The target is a helix-turn-helix domain-containing protein from Rhodococcus.

Target sequence: MTTTETASPWMTVKQAAAYLGMHPNTVLHHLKDTKQLRGYQPSGKDGVWRIHRNDVDEFIRTPAPRRRRPHTRNLRSTR

Starting antibody Fv, numbered sequentially along each chain: VH: QVQLVQSGAEVKKPGSSVKVSCKASGYTFSEYGLHWVRQAPGQGLEWIGYIDLRFDETEYNQKFKDKATITADESTNTAYMELSSLRSEDTAVYYCAREGFAFAYWGQGTLVTVSS VL: DIQMTQSPSTLSASVGDRVTITCSASSSIYSAHWYQQKPGKAPKLLIYTTSRLQSGVPARFSGSGSGTEFTLTISSLQPDDFATYYCHQVDDGISTFGQGTKVEVK

The predicted pose of the binder on its target:
Amino acid sequence: MTTTETASPWMTVKQAAAYLGMHPNTVLHHLKDTKQLRGYQPSGKDGVWRIHRNDVDEFIRTPAPRRRRPHTRNLRSTR
Amino acid sequence: QVQLVQSGAEVKKPGSSVKVSCKASGYTFSEYGLHWVRQAPGQGLEWIGYIDLRFDETEYNQKFKDKATITADESTNTAYMELSSLRSEDTAVYYCAREGFAFAYWGQGTLVTVSS
Amino acid sequence: DIQMTQSPSTLSASVGDRVTITCSASSSIYSAHWYQQKPGKAPKLLIYTTSRLQSGVPARFSGSGSGTEFTLTISSLQPDDFATYYCHQVDDGISTFGQGTKVEVK
């Protein structure tokens, strides 16, 4: 049971980062800021992230689209 | 086209310091983490540390935390790594590398030679 | 830190050979990433996330593995493939590399 059924497709930020070869902050950036990586916080804001393997693989296949800037209140800064 | 262009080779005396630059182009500099990796002559690759302007953070391999200082200047799209108290064993090629998936983009390397 | 040990350290091969390089991690990792390096040049990413080919990398390169054992395979060695190969892993932002495998002319 445990060997096959415990091979969860759900990842933490650190696990997704290791999978992609990135720093965890880069994964967090794509979850929170660019929103190019789908993830869930079951315990609400500030809770741990859960990221499905399928969504990580979709992120790999998806080109970074050119969209409007995330913070347009000041054209010289995105802070 | 992502490019990372590093400063030229340096010859330094023991006890001095050196500052290597890595100028980025072809992407939004502040949106990606930048890493430094060294390679001593005839040796493998060794990760030094990381800078991330999105989170205003640096991180260092414990081995290098008292040797290397990583900074960046967003206005010139340039990252820097300063090595202090140079010893002969600090002789190496130093690379900057940008994240993509894994380390997708690398600078051409900067040879730092420490000799009397 | 997780240690990555490559085998073999040096490999003599001929054009057309199937070449296999292995990388052993000191504890389970999620992925291995692979680089090629030629003398005087920066490393070049070949494979990321264990098995995914970087853009522009020839299809004769492939990767596989899980847990602690990962493999880079060149199905039919070409003259351009004589180089040193490195595996790489990331654990909580800390990167480590294997010591390298030099593939040289037999």

The structures and binding effects described here, however plausible, are computed rather than measured.

## VH position 55

Is predicted binding diminished in the VH p.Phe55Tyr variant? No, it is enhanced. In CDR-H2, Phe55 lies against the target's Asn25, Leu28 and His29. Tyrosine keeps the Asn25 contact and adds a hydroxyl that can reach target Asp33, and the resulting hydrogen bond probably explains the gain. This variant becomes the template.

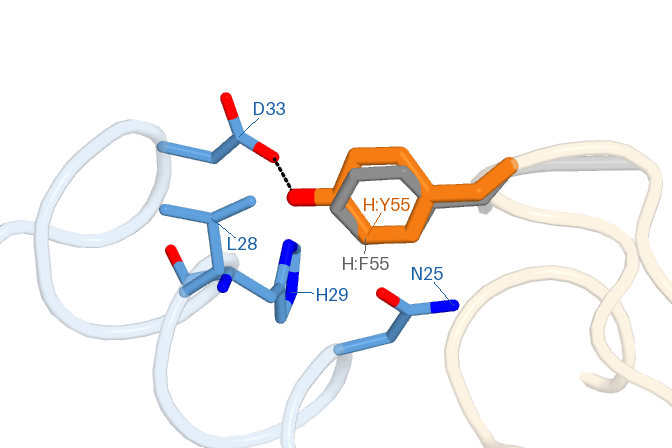
VH p.Phe55Tyr near Asn25, Leu28, His29 and Asp33, with the old side chain gray, the new one orange and target residues blue. Each close-up shows one of several predicted models, with close polar atoms joined by dashes; the text goes by what most predictions agree on, which may be fewer bonds.

## VH position 33

Is the VH p.Gly33Ile variant a predicted improvement over the template? No, it's a step backward. Gly33 in CDR-H1 makes no lasting contact, whereas isoleucine reaches target His23. That histidine also swaps its hydrogen bond partner from VH Glu59 to VH Tyr50, though it is unclear whether this causes the decline.

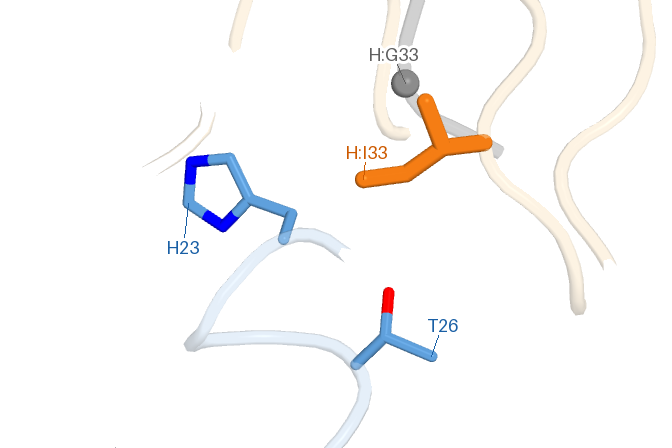
VH p.Gly33Ile with target His23 and Thr26.

## VH 55 and VL 31

What happens to predicted affinity when VH p.Tyr55Met and VL p.Ser31Gly are introduced? It holds steady, and the template stays. Methionine still touches target Asn25 but drops the bond to Asp33. Glycine in CDR-L1 gives up serine's hydrogen bond to the target Tyr19 backbone and only grazes that residue. Neither bond seems indispensable, although the paired edits could mask each other's effects.

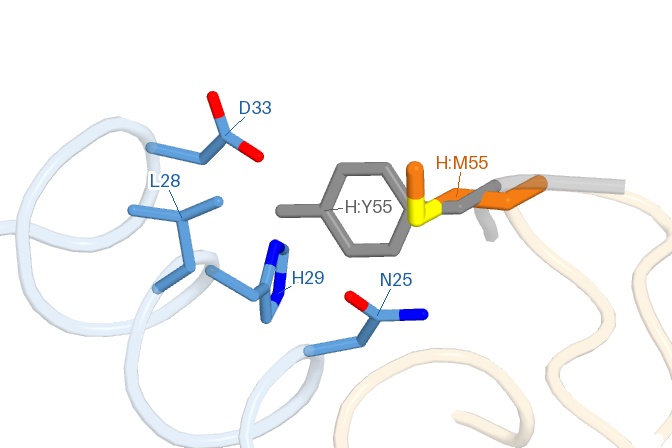
VH p.Tyr55Met with target Asn25, Leu28, His29 and Asp33.

## VH position 50

Is modelled binding diminished in the VH p.Tyr50Leu variant? Yes, it is. Both side chains rest against target His23 from CDR-H2, so the contacts don't explain the loss. A flat aromatic ring may simply suit histidine better than a branched chain does.

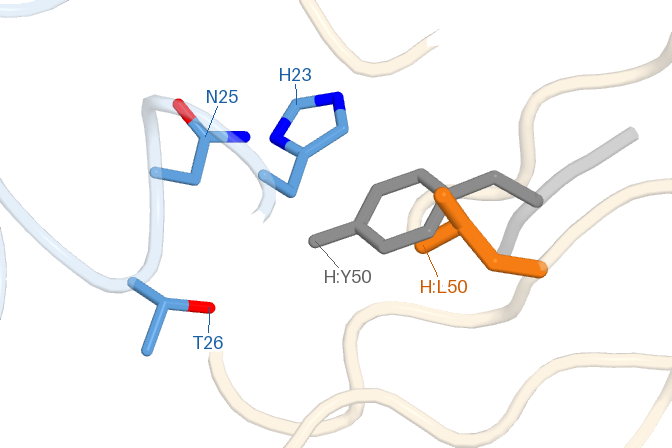
VH p.Tyr50Leu with target His23, Asn25 and Thr26.

## VH positions 55 and 102

Is the variant with VH p.Tyr55Phe and VH p.Ala102Asn expected to bind better than the template? No, it's a long step backward. Phenylalanine loses the bond to target Asp33. In CDR-H3, Ala102 forms backbone-to-backbone hydrogen bonds with target Leu20 and Gly21, while asparagine bonds only to Leu20. The binder also shifts, breaking the salt bridge from VL Asp92 to target Lys14. This variant alone can't divide the blame between the edits.

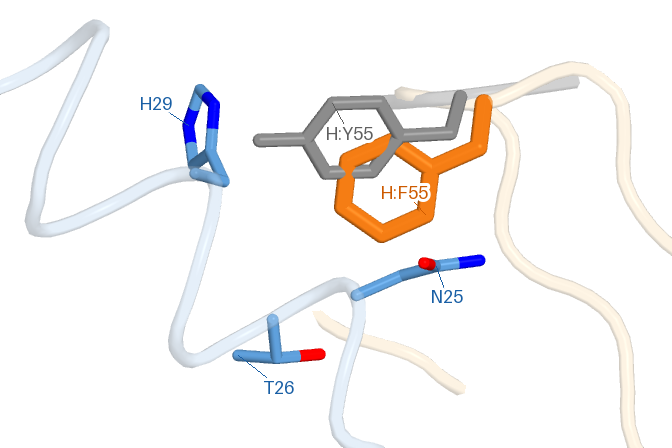
VH p.Tyr55Phe with target Asn25, Thr26 and His29, the old binder overlaid on the new pose.

## VH 103 and VL 30

What do VH p.Phe103Glu and VL p.Tyr30Leu do to computed affinity? It falls sharply. In CDR-L1, leucine still touches target Gln15 and Ala18 but loses tyrosine's hydrogen bond to Gln15 and its contact with Tyr19. Phe103 in CDR-H3 only brushes target Gly21, and glutamate finds no steady partner. An unpaired charge could be costly here, but either edit may be responsible.

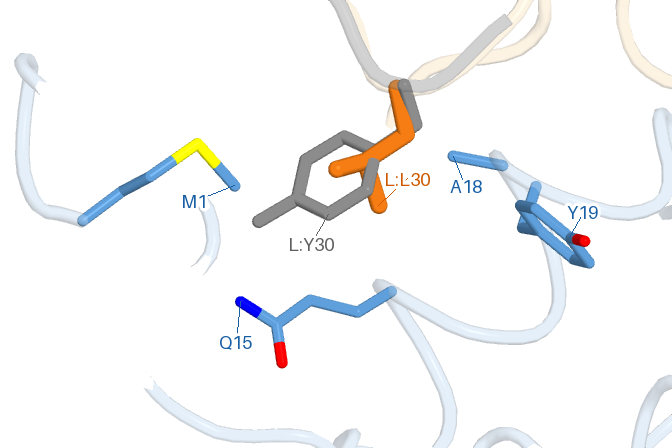
VL p.Tyr30Leu with target Gln15, Ala18 and Tyr19.

## VH position 102

Is predicted binding diminished by VH p.Ala102Asn alone? Yes, severely. The backbone hydrogen bonds to target Leu20 and Gly21 give way to a glancing touch. Such bonds need the main chains close together, which a larger, polar side chain probably hinders. This edit could account for much of the earlier drop alongside VH p.Tyr55Phe.

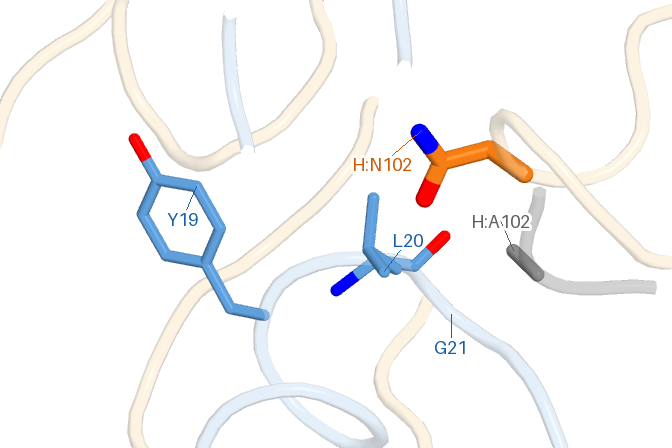
VH p.Ala102Asn with target Tyr19, Leu20 and Gly21.

## VL positions 30 and 94

Is the variant with VL p.Tyr30Ile and VL p.Ile94Val a predicted improvement? Yes, and it becomes the template. Ile30 lets go of target Gln15 but keeps a nonpolar contact with Ala18 and Tyr19. Position 94 in CDR-L3 has no steady target contact before or after. Hydrogen bonds from VH Ala102 to target Gly21 and from VL Ser31 to target Tyr19 disappear, so the contacts don't explain the gain, and neither edit can claim it alone.

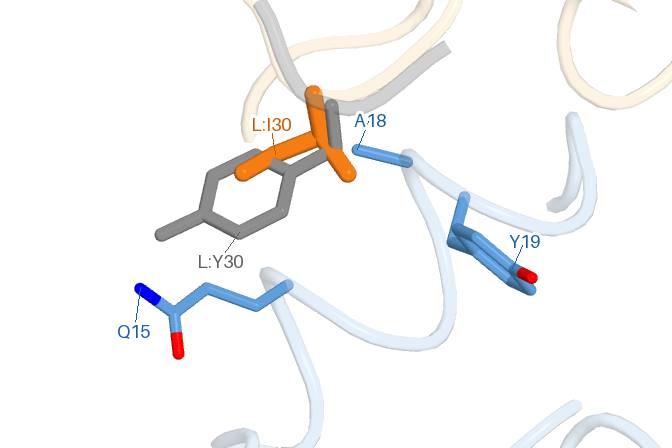
VL p.Tyr30Ile with target Gln15, Ala18 and Tyr19.

## VH 55 and VL 49

What happens to expected affinity with VH p.Tyr55Val and VL p.Thr49Ile? It falls. Valine hardly reaches target Asn25 and loses tyrosine's hydrogen bonds to Asp33 and the His29 backbone. In CDR-L2, isoleucine extends its contacts to target Leu20 and Ile60, but lacks the hydroxyl that bonds Thr49 to the Tyr19 backbone. The added hydrophobic contact apparently can't cover the combined losses.

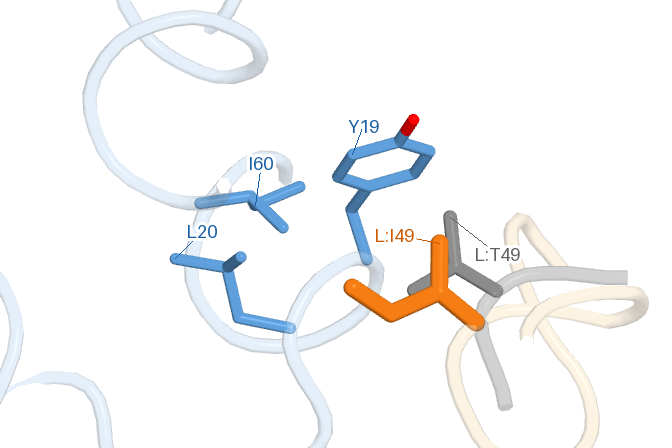
VL p.Thr49Ile with target Tyr19, Leu20 and Ile60.

## VH position 33 again

Is modelled binding diminished by VH p.Gly33Ile on the current template? No, it is about the same, and the edit isn't kept. Isoleucine again meets target His23, and VH Glu59 again loses its bond there. This time, the bonds from VH Ala102 to target Gly21 and from VL Ser31 to target Tyr19 return, perhaps compensating. An edit's effect can depend on its background.

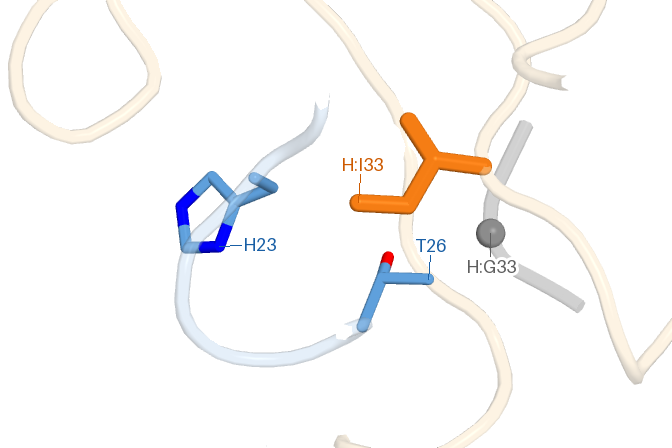
VH p.Gly33Ile on the current template, with target His23 and Thr26.

## VH 102 and VL 49

Is the variant with VH p.Ala102Asn and VL p.Thr49Leu predicted to beat the template? No, it's far behind. In the template, these positions hydrogen-bond to the backbone of target Leu20 and Tyr19, respectively. The variant has no reliable modelled position on the target, so its contacts are unknown. Asn102 is the likely culprit given its effect alone, leaving leucine's part unresolved.

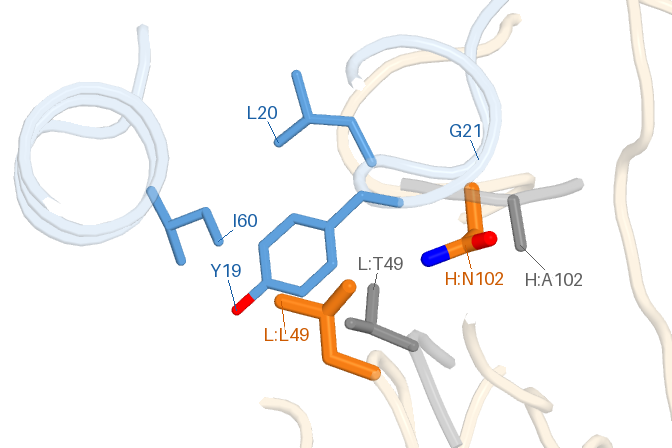
VL p.Thr49Leu and VH p.Ala102Asn with target Tyr19, Leu20, Gly21 and Ile60.

## VH position 101

What happens to predicted affinity when VH p.Phe101Arg is introduced? It falls. From CDR-H3, Phe101 nestles against a hydrophobic patch of target Leu20, Met22, Phe59 and Ile60. Arginine keeps only Ile60, adding a hydrogen bond to its backbone. Even with new contacts from VH Glu31 to target His30 and Gln36, a charged group seems a poor substitute for a ring on this greasy surface.

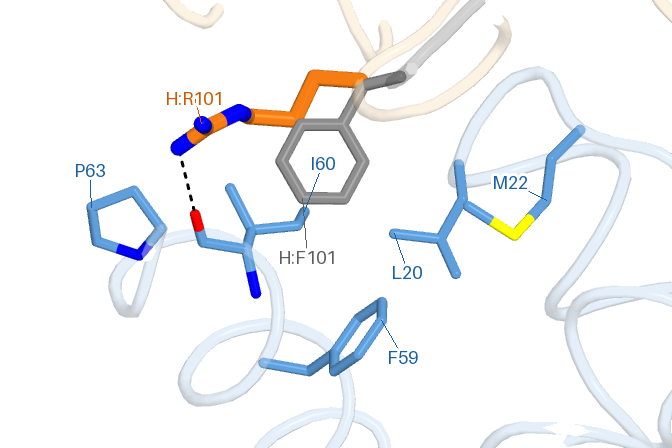
VH p.Phe101Arg with target Leu20, Met22, Phe59 and Ile60.

## VL position 31

Is computed binding diminished in the VL p.Ser31Ala variant? No, it is essentially unchanged, so serine stays. In this template, Ser31 leans on target Tyr19 without a hydrogen bond, and alanine does the same. The hydroxyl appears dispensable.

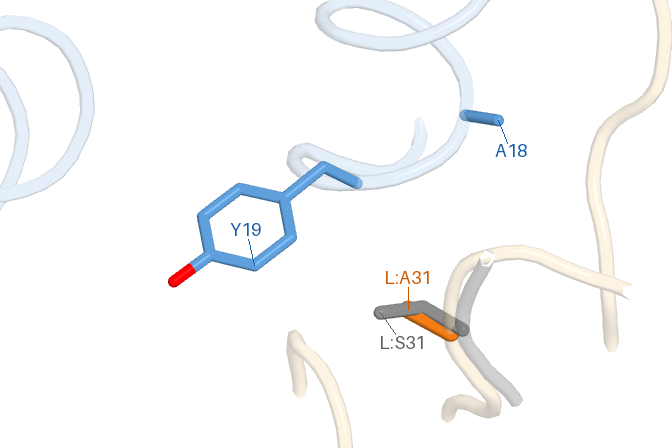
VL p.Ser31Ala with target Ala18 and Tyr19.

## VH positions 50 and 57

Is the variant with VH p.Tyr50Arg and VH p.Glu57Gln an expected improvement? No, it's a setback. Arginine keeps the contact with target His23 and adds a hydrogen bond, while glutamine preserves glutamate's bond to target Asn25. Yet the binder shifts. The lost ring or the more positive CDR-H2 might matter, but the contacts offer no clear cause.

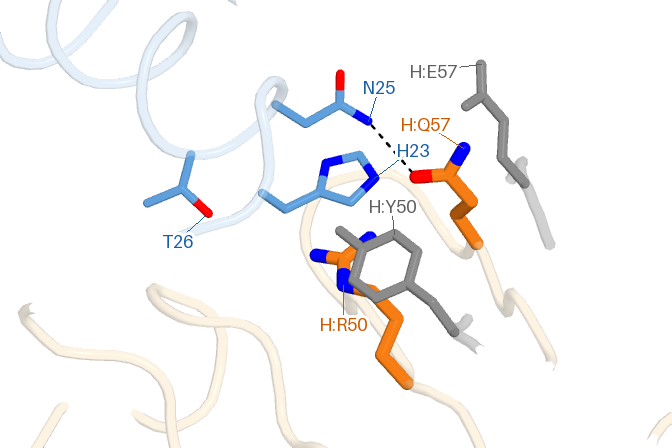
VH p.Tyr50Arg and VH p.Glu57Gln with target His23, Asn25 and Thr26.

## VH position 99

What does VH p.Glu99Thr do to modelled affinity? It falls steeply. Glu99 in CDR-H3 lies along target Met22 and hydrogen-bonds to Thr26 and the His23 backbone. With threonine, no trustworthy binding position emerges. The shorter, uncharged side chain probably can't reach those partners, which suggests that glutamate anchors the interface.

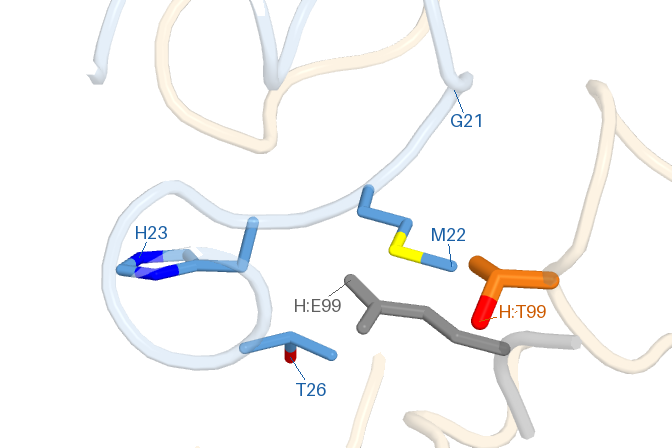
VH p.Glu99Thr with target Gly21, Met22, His23 and Thr26.

## VH position 103

Is predicted binding diminished in the VH p.Phe103Leu variant? No, it is roughly level, and the template stands. Leucine skims target Gly21 just as phenylalanine does, so the ring seems unnecessary when another hydrophobic group fills in.

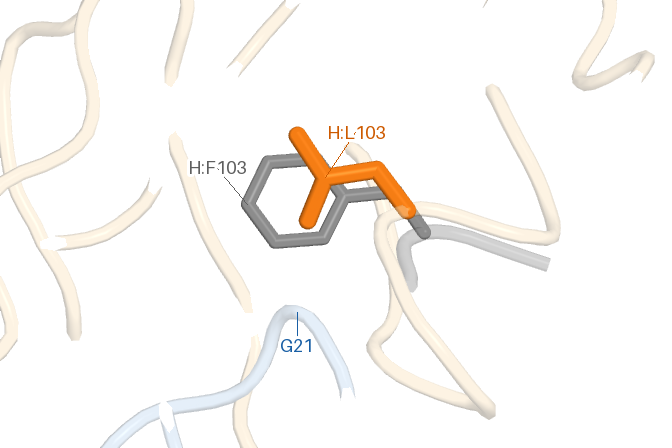
VH p.Phe103Leu with target Gly21.

## VL position 93

Is the VL p.Gly93His variant a predicted improvement over the template? No, it loses ground. Gly93 in CDR-L3 sits just at the edge of target His23 and Pro24, and histidine makes fuller contact with His23. That doesn't explain the decline, but the loop may need glycine's flexibility or small size.

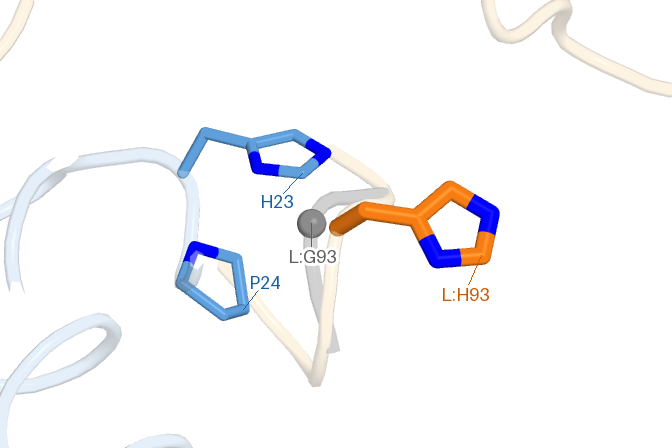
VL p.Gly93His with target His23 and Pro24.

## What the predictions favor

The best design carries VH p.Phe55Tyr, VL p.Tyr30Ile and VL p.Ile94Val. It has a confidently modelled interface and is predicted to bind far better than the starting Fv.

Final sequence: VH: QVQLVQSGAEVKKPGSSVKVSCKASGYTFSEYGLHWVRQAPGQGLEWIGYIDLRYDETEYNQKFKDKATITADESTNTAYMELSSLRSEDTAVYYCAREGFAFAYWGQGTLVTVSS VL: DIQMTQSPSTLSASVGDRVTITCSASSSIISAHWYQQKPGKAPKLLIYTTSRLQSGVPARFSGSGSGTEFTLTISSLQPDDFATYYCHQVDDGVSTFGQGTKVEVK

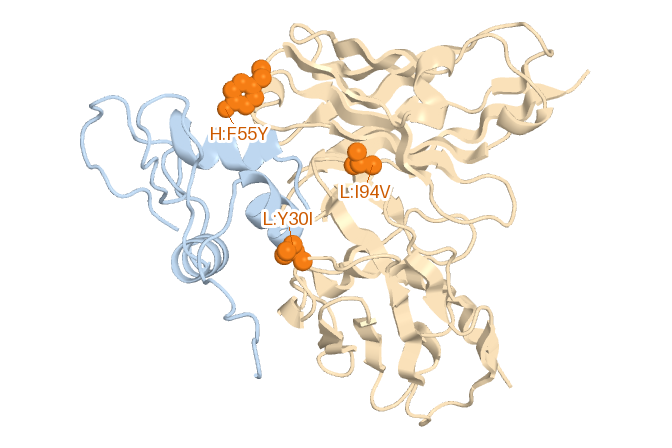
The final complex, with the target pale blue, the binder pale orange and side chains that differ from the start as orange spheres.

The predictions favor a binder built around CDR-H3: glutamate at VH 99 for target His23 and Thr26, phenylalanine at VH 101 for the hydrophobic patch, and a small alanine at VH 102 beside the Leu20 backbone. Around that core, they favor tyrosine at VH 50 against target His23 and at VH 55 within reach of Asp33. Isoleucine at VL 30, accompanied by valine at VL 94, suits target Ala18 and Tyr19. The best design also keeps VL Thr49's bond to the target Tyr19 backbone, and untested salt bridges from VL Arg52 and Asp92 to target Asp57 and Lys14.

VL 31 tolerates alanine, and VH 103 tolerates leucine. The edits to avoid most are asparagine at VH 102 and threonine at VH 99, followed by a charge at VH 101 or leucine at VH 50. Replacing the glycines at VH 33 or VL 93 with bulkier residues adds contact with target His23 but brings no predicted gain.